Shaping a Minibinder to a Helical Face of Lysozyme

The surface of lysozyme that this binder covers is helical, with two methionines and other nonpolar side chains in the middle and charged and polar residues around them. The binder is a helical protein of 68 residues. Every structure and binding outcome described here comes from computation rather than measurement.

Target sequence: MTKTFNMSTLLSVLSRDEGRRLKPYLDTAGKTTIGVGRNLTDVGISEGECSLLLENDVMRSIMWLDRHLPWWRSLDAVRQRVIINMAFNMGRKLLTFANTLAAMQRGDYEAAANGMLASKWATQVGARAQRLASMMRTGAS

Starting binder sequence: QTQDEEEKEYLDFFRNLAAYLKGMKKKDPENAEDYISDVKKVYRVVRRNILDEERRKDLKRYLEDFLQ

Co-folded model of the target and the binder:
Amino acid sequence: MTKTFNMSTLLSVLSRDEGRRLKPYLDTAGKTTIGVGRNLTDVGISEGECSLLLENDVMRSIMWLDRHLPWWRSLDAVRQRVIINMAFNMGRKLLTFANTLAAMQRGDYEAAANGMLASKWATQVGARAQRLASMMRTGAS
Amino acid sequence: QTQDEEEKEYLDFFRNLAAYLKGMKKKDPENAEDYISDVKKVYRVVRRNILDEERRKDLKRYLEDFLQ
């Protein structure tokens, strides 16, 4: 008999006792809760948890790009970061940038940058769009 | 989308990425360390999202093939 709580057994029991919910819900005290009893209202997430979420969300954006804009991988590293940033920000709305995306695909980065700046998105995100368009135009961070 | 479907997507994604960047290591050896670094980082994220042990074994094999 070990004199330790046994991590695997504890995690299983807590999952059963607390439930496992992948969408937010309100507990009996009105606190927004998720997962296995995680109180988001009062506890939130940690820096480590935030980094894990960011990595997963970036991966989803990259997988989305592979499905919808597979030519993106032919871009240089700087411009790859630009299109990933845009996909992360706007999701499927990126597909409405037809002329801009066509310019990226053919290597006309001046036209692509101008198209990015001419969009309603650019007005909405301000400095972010200016920085990303400069990166698209120049290939430099 | 089910966990099973999601894991299959992650596994297919990594297989294709690893194969592509293996080609890039050969075509662009000056930047091989960047390709290796990115594949290893992506592997860590993908592995965390795959719970099935057989799929994890396949994932590891794809990484090992890339590193050769």

At the start, the binder's first helix lays Tyr10 on target Met63, and Phe13 across target Met59, Ile62, Met63 and Asp66. Its second helix covers target Met59 with valines, while Arg44 and Arg48 form salt bridges with target Glu55. Each step edits the running best binder, and only an improvement is carried forward.

Step 1 puts tyrosine in place of Phe13 and tryptophan in place of Lys41, and the design is predicted to bind far better. Tyr13 gives up target Met59 and Ile62 but stays against Met63 and Asp66, adding a hydrogen bond to Asp66. Lys41 has no steady partner, whereas the broad Trp41 ring covers target Glu55, Val58 and Met59. Either edit could supply the gain, and both are kept.

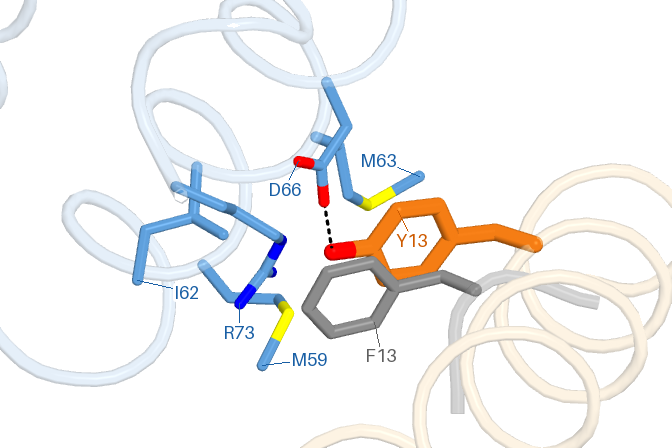
Tyrosine (orange) in place of Phe13 (gray), with target Met59, Met63 and Asp66 among the residues in blue. These views use one predicted model apiece and draw its polar contacts as dashes; the text follows the consensus of the predictions, so the two can differ.

In step 2, with isoleucine in place of Val46, predicted binding is improved. Both side chains rest on target Met59, so the extra carbon probably fills the space beside the methionine more fully. Ile46 is kept.

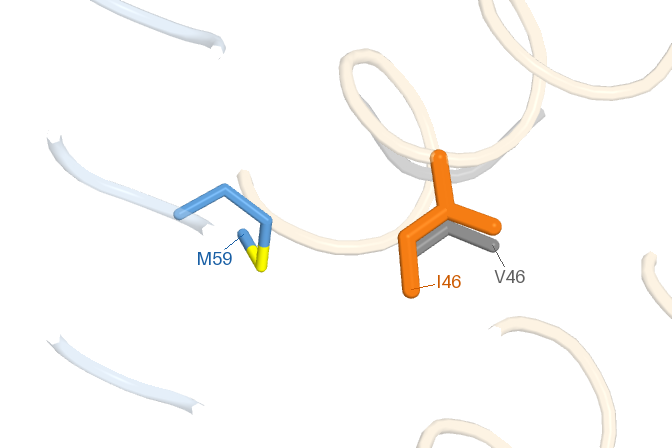
Isoleucine in place of Val46, beside target Met59.

Step 3 has phenylalanine in place of both Tyr10 and Tyr13, and glycine in place of Leu17; its computed performance is on par with the running best. Phe10 reaches beyond target Met63 to Met59 and Arg60, while Phe13 loses the hydrogen bond to target Asp66. Position 17 only grazes the target before and after. Gains and losses, including others nearby, may cancel, and the edits are dropped.

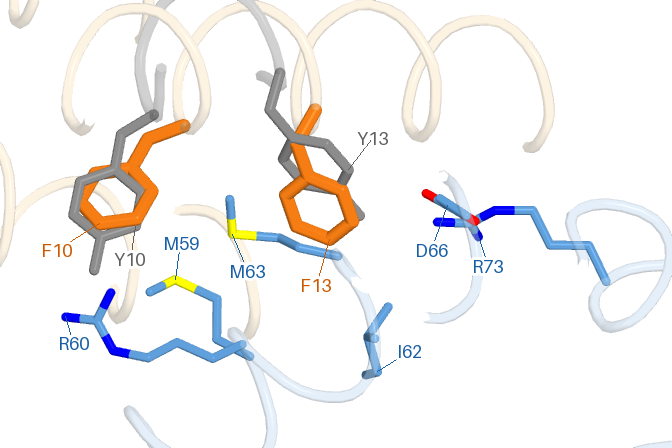
Phenylalanine in place of Tyr10 and Tyr13, near target Arg60, Met63 and Asp66.

Given leucine in place of Tyr13 and methionine in place of Arg48 in step 4, the binder is expected to bind far worse. No reliable bound structure emerges. The edits remove both the ring on target Met63 and Asp66 and a charge paired with target Glu55, and either loss could be responsible.

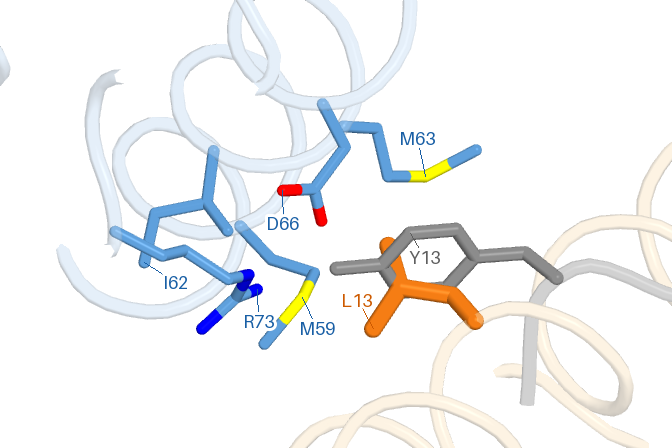
Leucine in place of Tyr13, near target Met63 and Asp66.

Step 5 brings glutamate in place of Met24 and serine in place of Val42, and modelled binding improves. Position 24 has no steady target contact in either form. Val42 presses on target Met59, which the smaller serine hardly reaches. The contacts offer no clear explanation, though relief of crowding is possible. Both edits are carried forward.

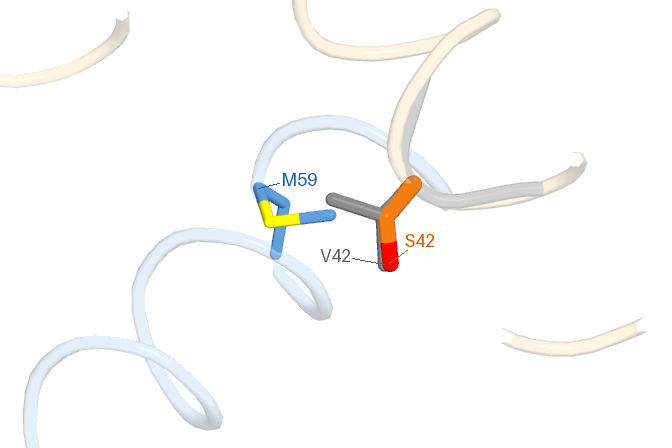
Serine in place of Val42, beside target Met59.

In step 6, the variant with asparagine in place of Tyr13 is predicted to perform far worse than the running best. The tyrosine lies against target Met63 and by now hydrogen-bonds to target Asp66 and Arg73; with asparagine, the binder cannot be placed with confidence. Asparagine can also form hydrogen bonds, so the ring's reach and packing surface are probably what it lacks.

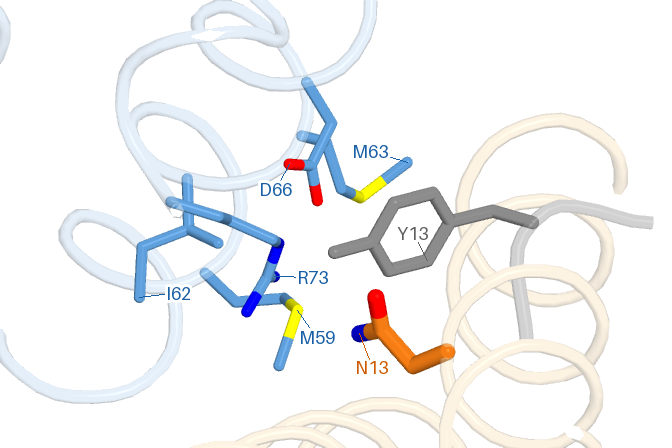
Asparagine in place of Tyr13, overlaid on the earlier pose near target Met63, Asp66 and Arg73.

With isoleucine in place of Ser42, step 7 is expected to bind far worse. Ile42 settles on target Met59, and binder Tyr13 also gains that contact, but binder Trp41 loses it. A bulky residue at 42 appears to compete with the tryptophan, which would also fit the earlier result for serine over valine.

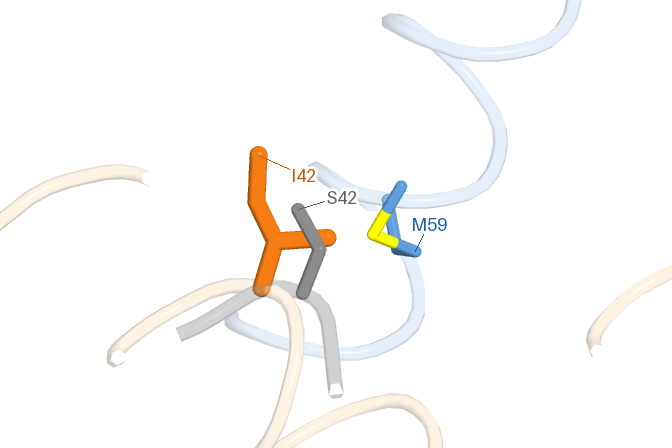
Isoleucine in place of Ser42, beside target Met59.

Step 8 puts serine in place of Val45 and lysine in place of Arg48, and computed binding is severely impaired. Lys48 preserves the arginine's packing on target Leu52 and its salt bridge to Glu55. Ser45 still meets target Met59 but no longer Glu55. This points to the loss of valine's nonpolar bulk, although the two edits are not separated.

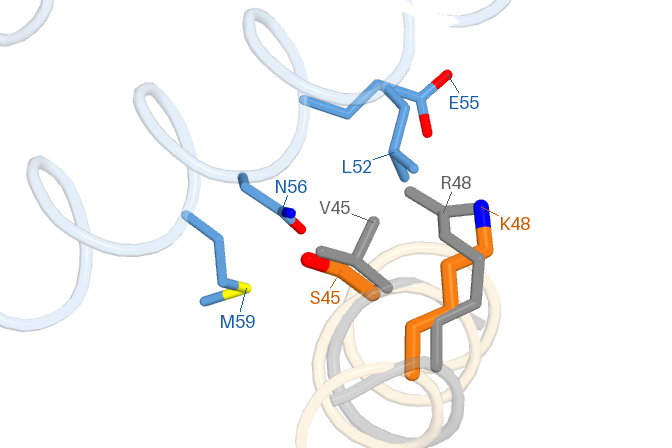
Serine in place of Val45 and lysine in place of Arg48, near target Leu52, Glu55 and Met59.

The step 9 variant, with glutamine in place of Tyr10, falls far below the running best in predicted binding. Both residues touch target Met63, so the contacts alone do not explain the drop. A flat aromatic ring plausibly suits the methionine's sulfur and methyl group better than a flexible polar chain does.

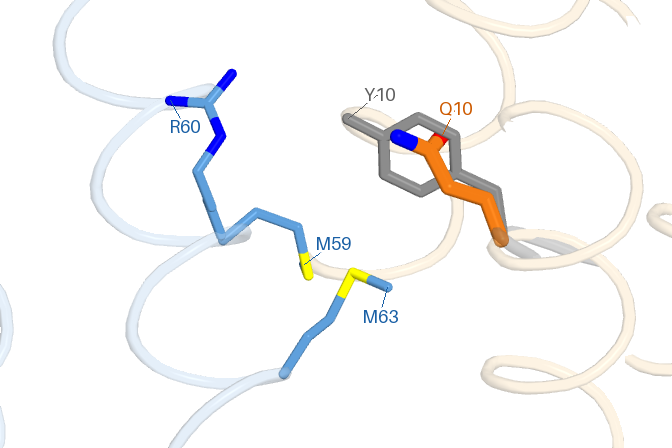
Glutamine in place of Tyr10, near target Met59, Arg60 and Met63.

Given methionine in place of both Leu21 and Trp41 in step 10, the binder is predicted to bind worse. Position 21 only brushes target Arg73 either way. Met41 holds none of the tryptophan's contacts with target Glu55, Val58 and Met59, and binder Arg44 loses its salt bridge, making position 41 the likelier cause.

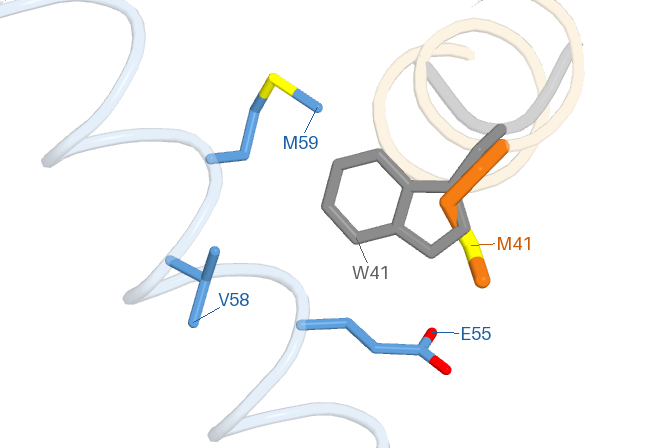
Methionine in place of Trp41, near target Glu55, Val58 and Met59.

In step 11, with phenylalanine in place of Tyr13 and glutamine in place of Ile46, modelled binding is greatly impaired. The bound arrangement is too uncertain to give new contacts. Since Phe13 is tolerated among the edits of step 3, suspicion falls on the polar glutamine, which replaces a nonpolar partner of target Met59.

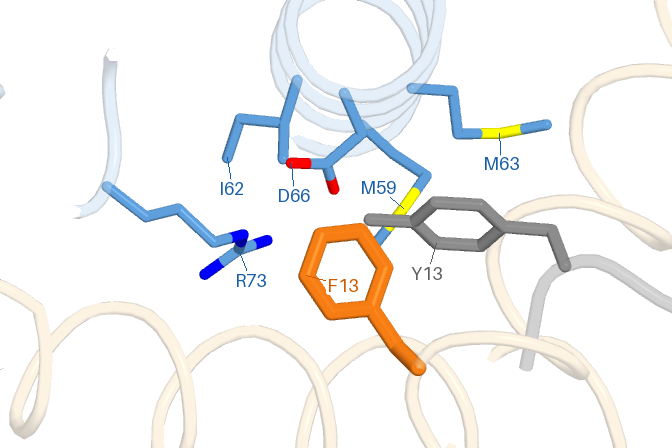
Phenylalanine in place of Tyr13, overlaid on the earlier pose near target Met63 and Asp66.

Step 12 combines arginine in place of Tyr13, tyrosine in place of Leu17 and valine in place of Arg44, and its predicted performance is far worse than the running best. Again there is no dependable complex. Arg13 could in principle pair with target Asp66, but the ring on target Met63 and a charge facing Glu55 are both gone. The larger residue at 17 may also contribute.

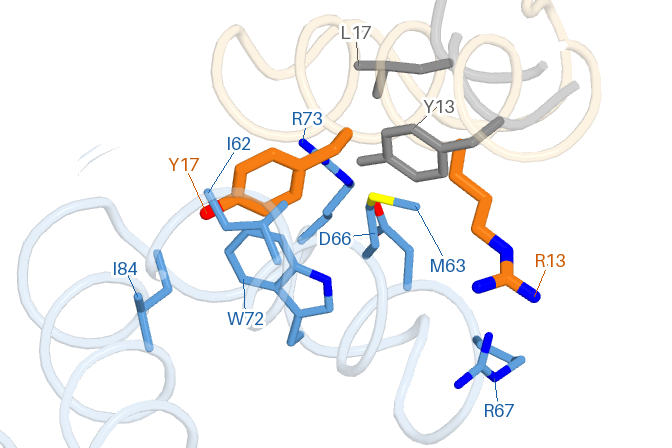
Arginine in place of Tyr13 and tyrosine in place of Leu17, overlaid on the earlier pose near target Met63, Asp66 and Arg73.

With phenylalanine in place of Trp41 and isoleucine in place of Val45, step 13 is expected to bind worse. Ile45 retains the valine's contacts with target Glu55 and Met59, but Phe41 finds no lasting hold on the target. A single ring seems too small to span the patch that tryptophan covers.

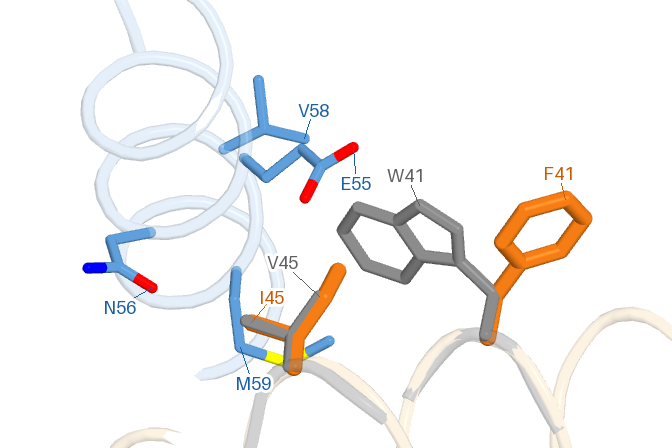
Phenylalanine in place of Trp41 and isoleucine in place of Val45, near target Glu55, Val58 and Met59.

Step 14 has glutamine in place of Glu24 and methionine in place of Trp41, and predicted binding is impaired. Position 24 still has no steady partner, and Met41 merely skims target Glu55. A salt bridge gained between binder Glu6 and target Arg60 apparently cannot offset the lost packing.

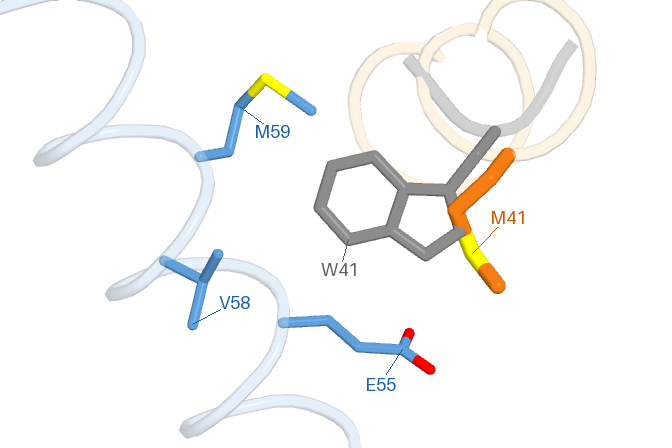
Methionine in place of Trp41, beside target Glu55, Val58 and Met59.

In step 15, with methionine in place of Trp41 and leucine in place of the binder's Tyr62, computed performance is worse than the running best. Position 62, on the third helix, has no steady target contact before or after, and Met41 again loses the tryptophan's patch. Three declines with different companion edits strongly suggest that Trp41 matters.

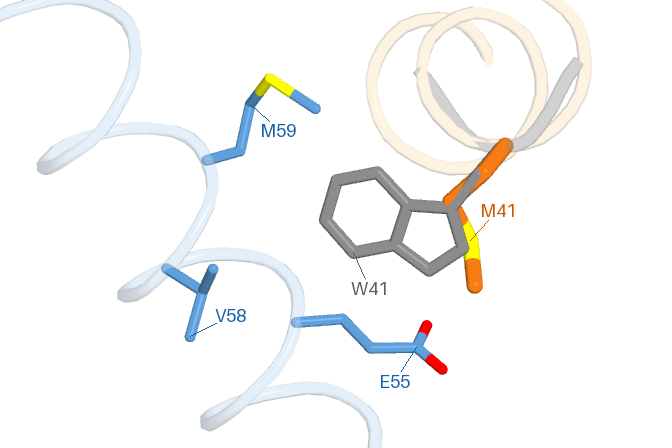
Methionine in place of Trp41, shown with target Glu55, Val58 and Met59.

Given histidine in place of Tyr13, methionine in place of Leu21 and glutamate in place of Asp38 in step 16, the binder is predicted to bind better. His13 keeps a ring against target Met63 and Asp66 without the tyrosine's hydrogen bonds, and position 21 still only brushes target Arg73. Asp38 has no steady partner, but glutamate, one carbon longer, forms a salt bridge with that arginine. The bridge is a plausible source of the gain, though it is not tested alone. All three edits are kept.

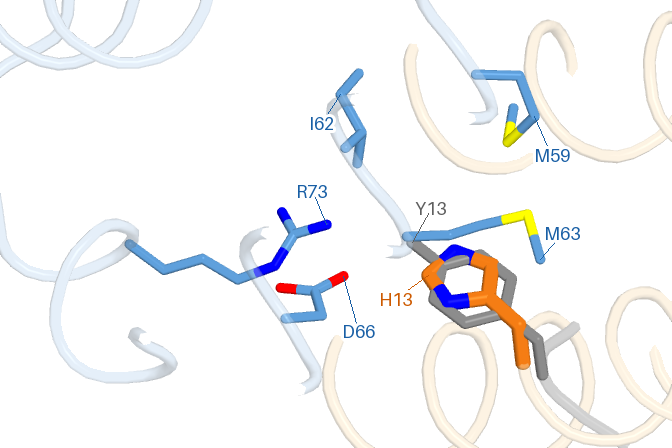
Histidine in place of Tyr13, near target Met63, Asp66 and Arg73.

Step 17 puts asparagine in place of His13, glycine in place of Arg44 and valine in place of Arg48, and modelled binding is severely impaired. No trustworthy placement of the binder results. The edits remove the ring on target Met63 and both salt bridges to target Glu55, and glycine may also loosen the helix.

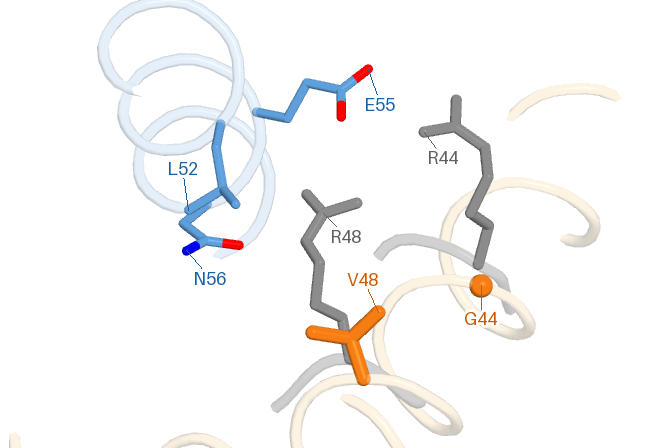
Glycine in place of Arg44 and valine in place of Arg48, overlaid on the earlier pose near target Leu52, Glu55 and Asn56.

The best design overall is that of step 16, which has a confidently modelled interface and is predicted to bind far better than the start. It carries the new residues His13, Met21, Glu24, Glu38, Trp41, Ser42 and Ile46.

Final binder sequence: QTQDEEEKEYLDHFRNLAAYMKGEKKKDPENAEDYISEVKWSYRVIRRNILDEERRKDLKRYLEDFLQ

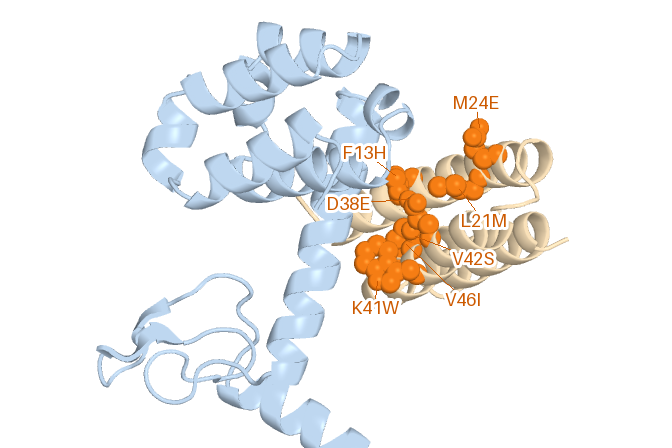
The final complex, with the target pale blue, the binder pale orange and the side chains that differ from the start as orange spheres.

The predictions favor a binder that covers the target's two methionines and pairs with the charges around them. Over target Met63, they favor aromatic rings at binder positions 10 and 13, with tyrosine or histidine at 13, where the ring seems to matter more than a hydrogen bond. Around target Met59, they favor tryptophan at 41, a nonpolar residue such as valine at 45, isoleucine at 46 and a small residue at 42. At the edges, the best design offers Arg44 and Arg48 to target Glu55 and Glu38 to target Arg73, although none of these charges is varied alone. The changes to avoid, by the same predictions, are removing a ring at 10 or 13, shrinking 41 and enlarging 42, and probably also making 45 or 46 polar or giving up the arginines.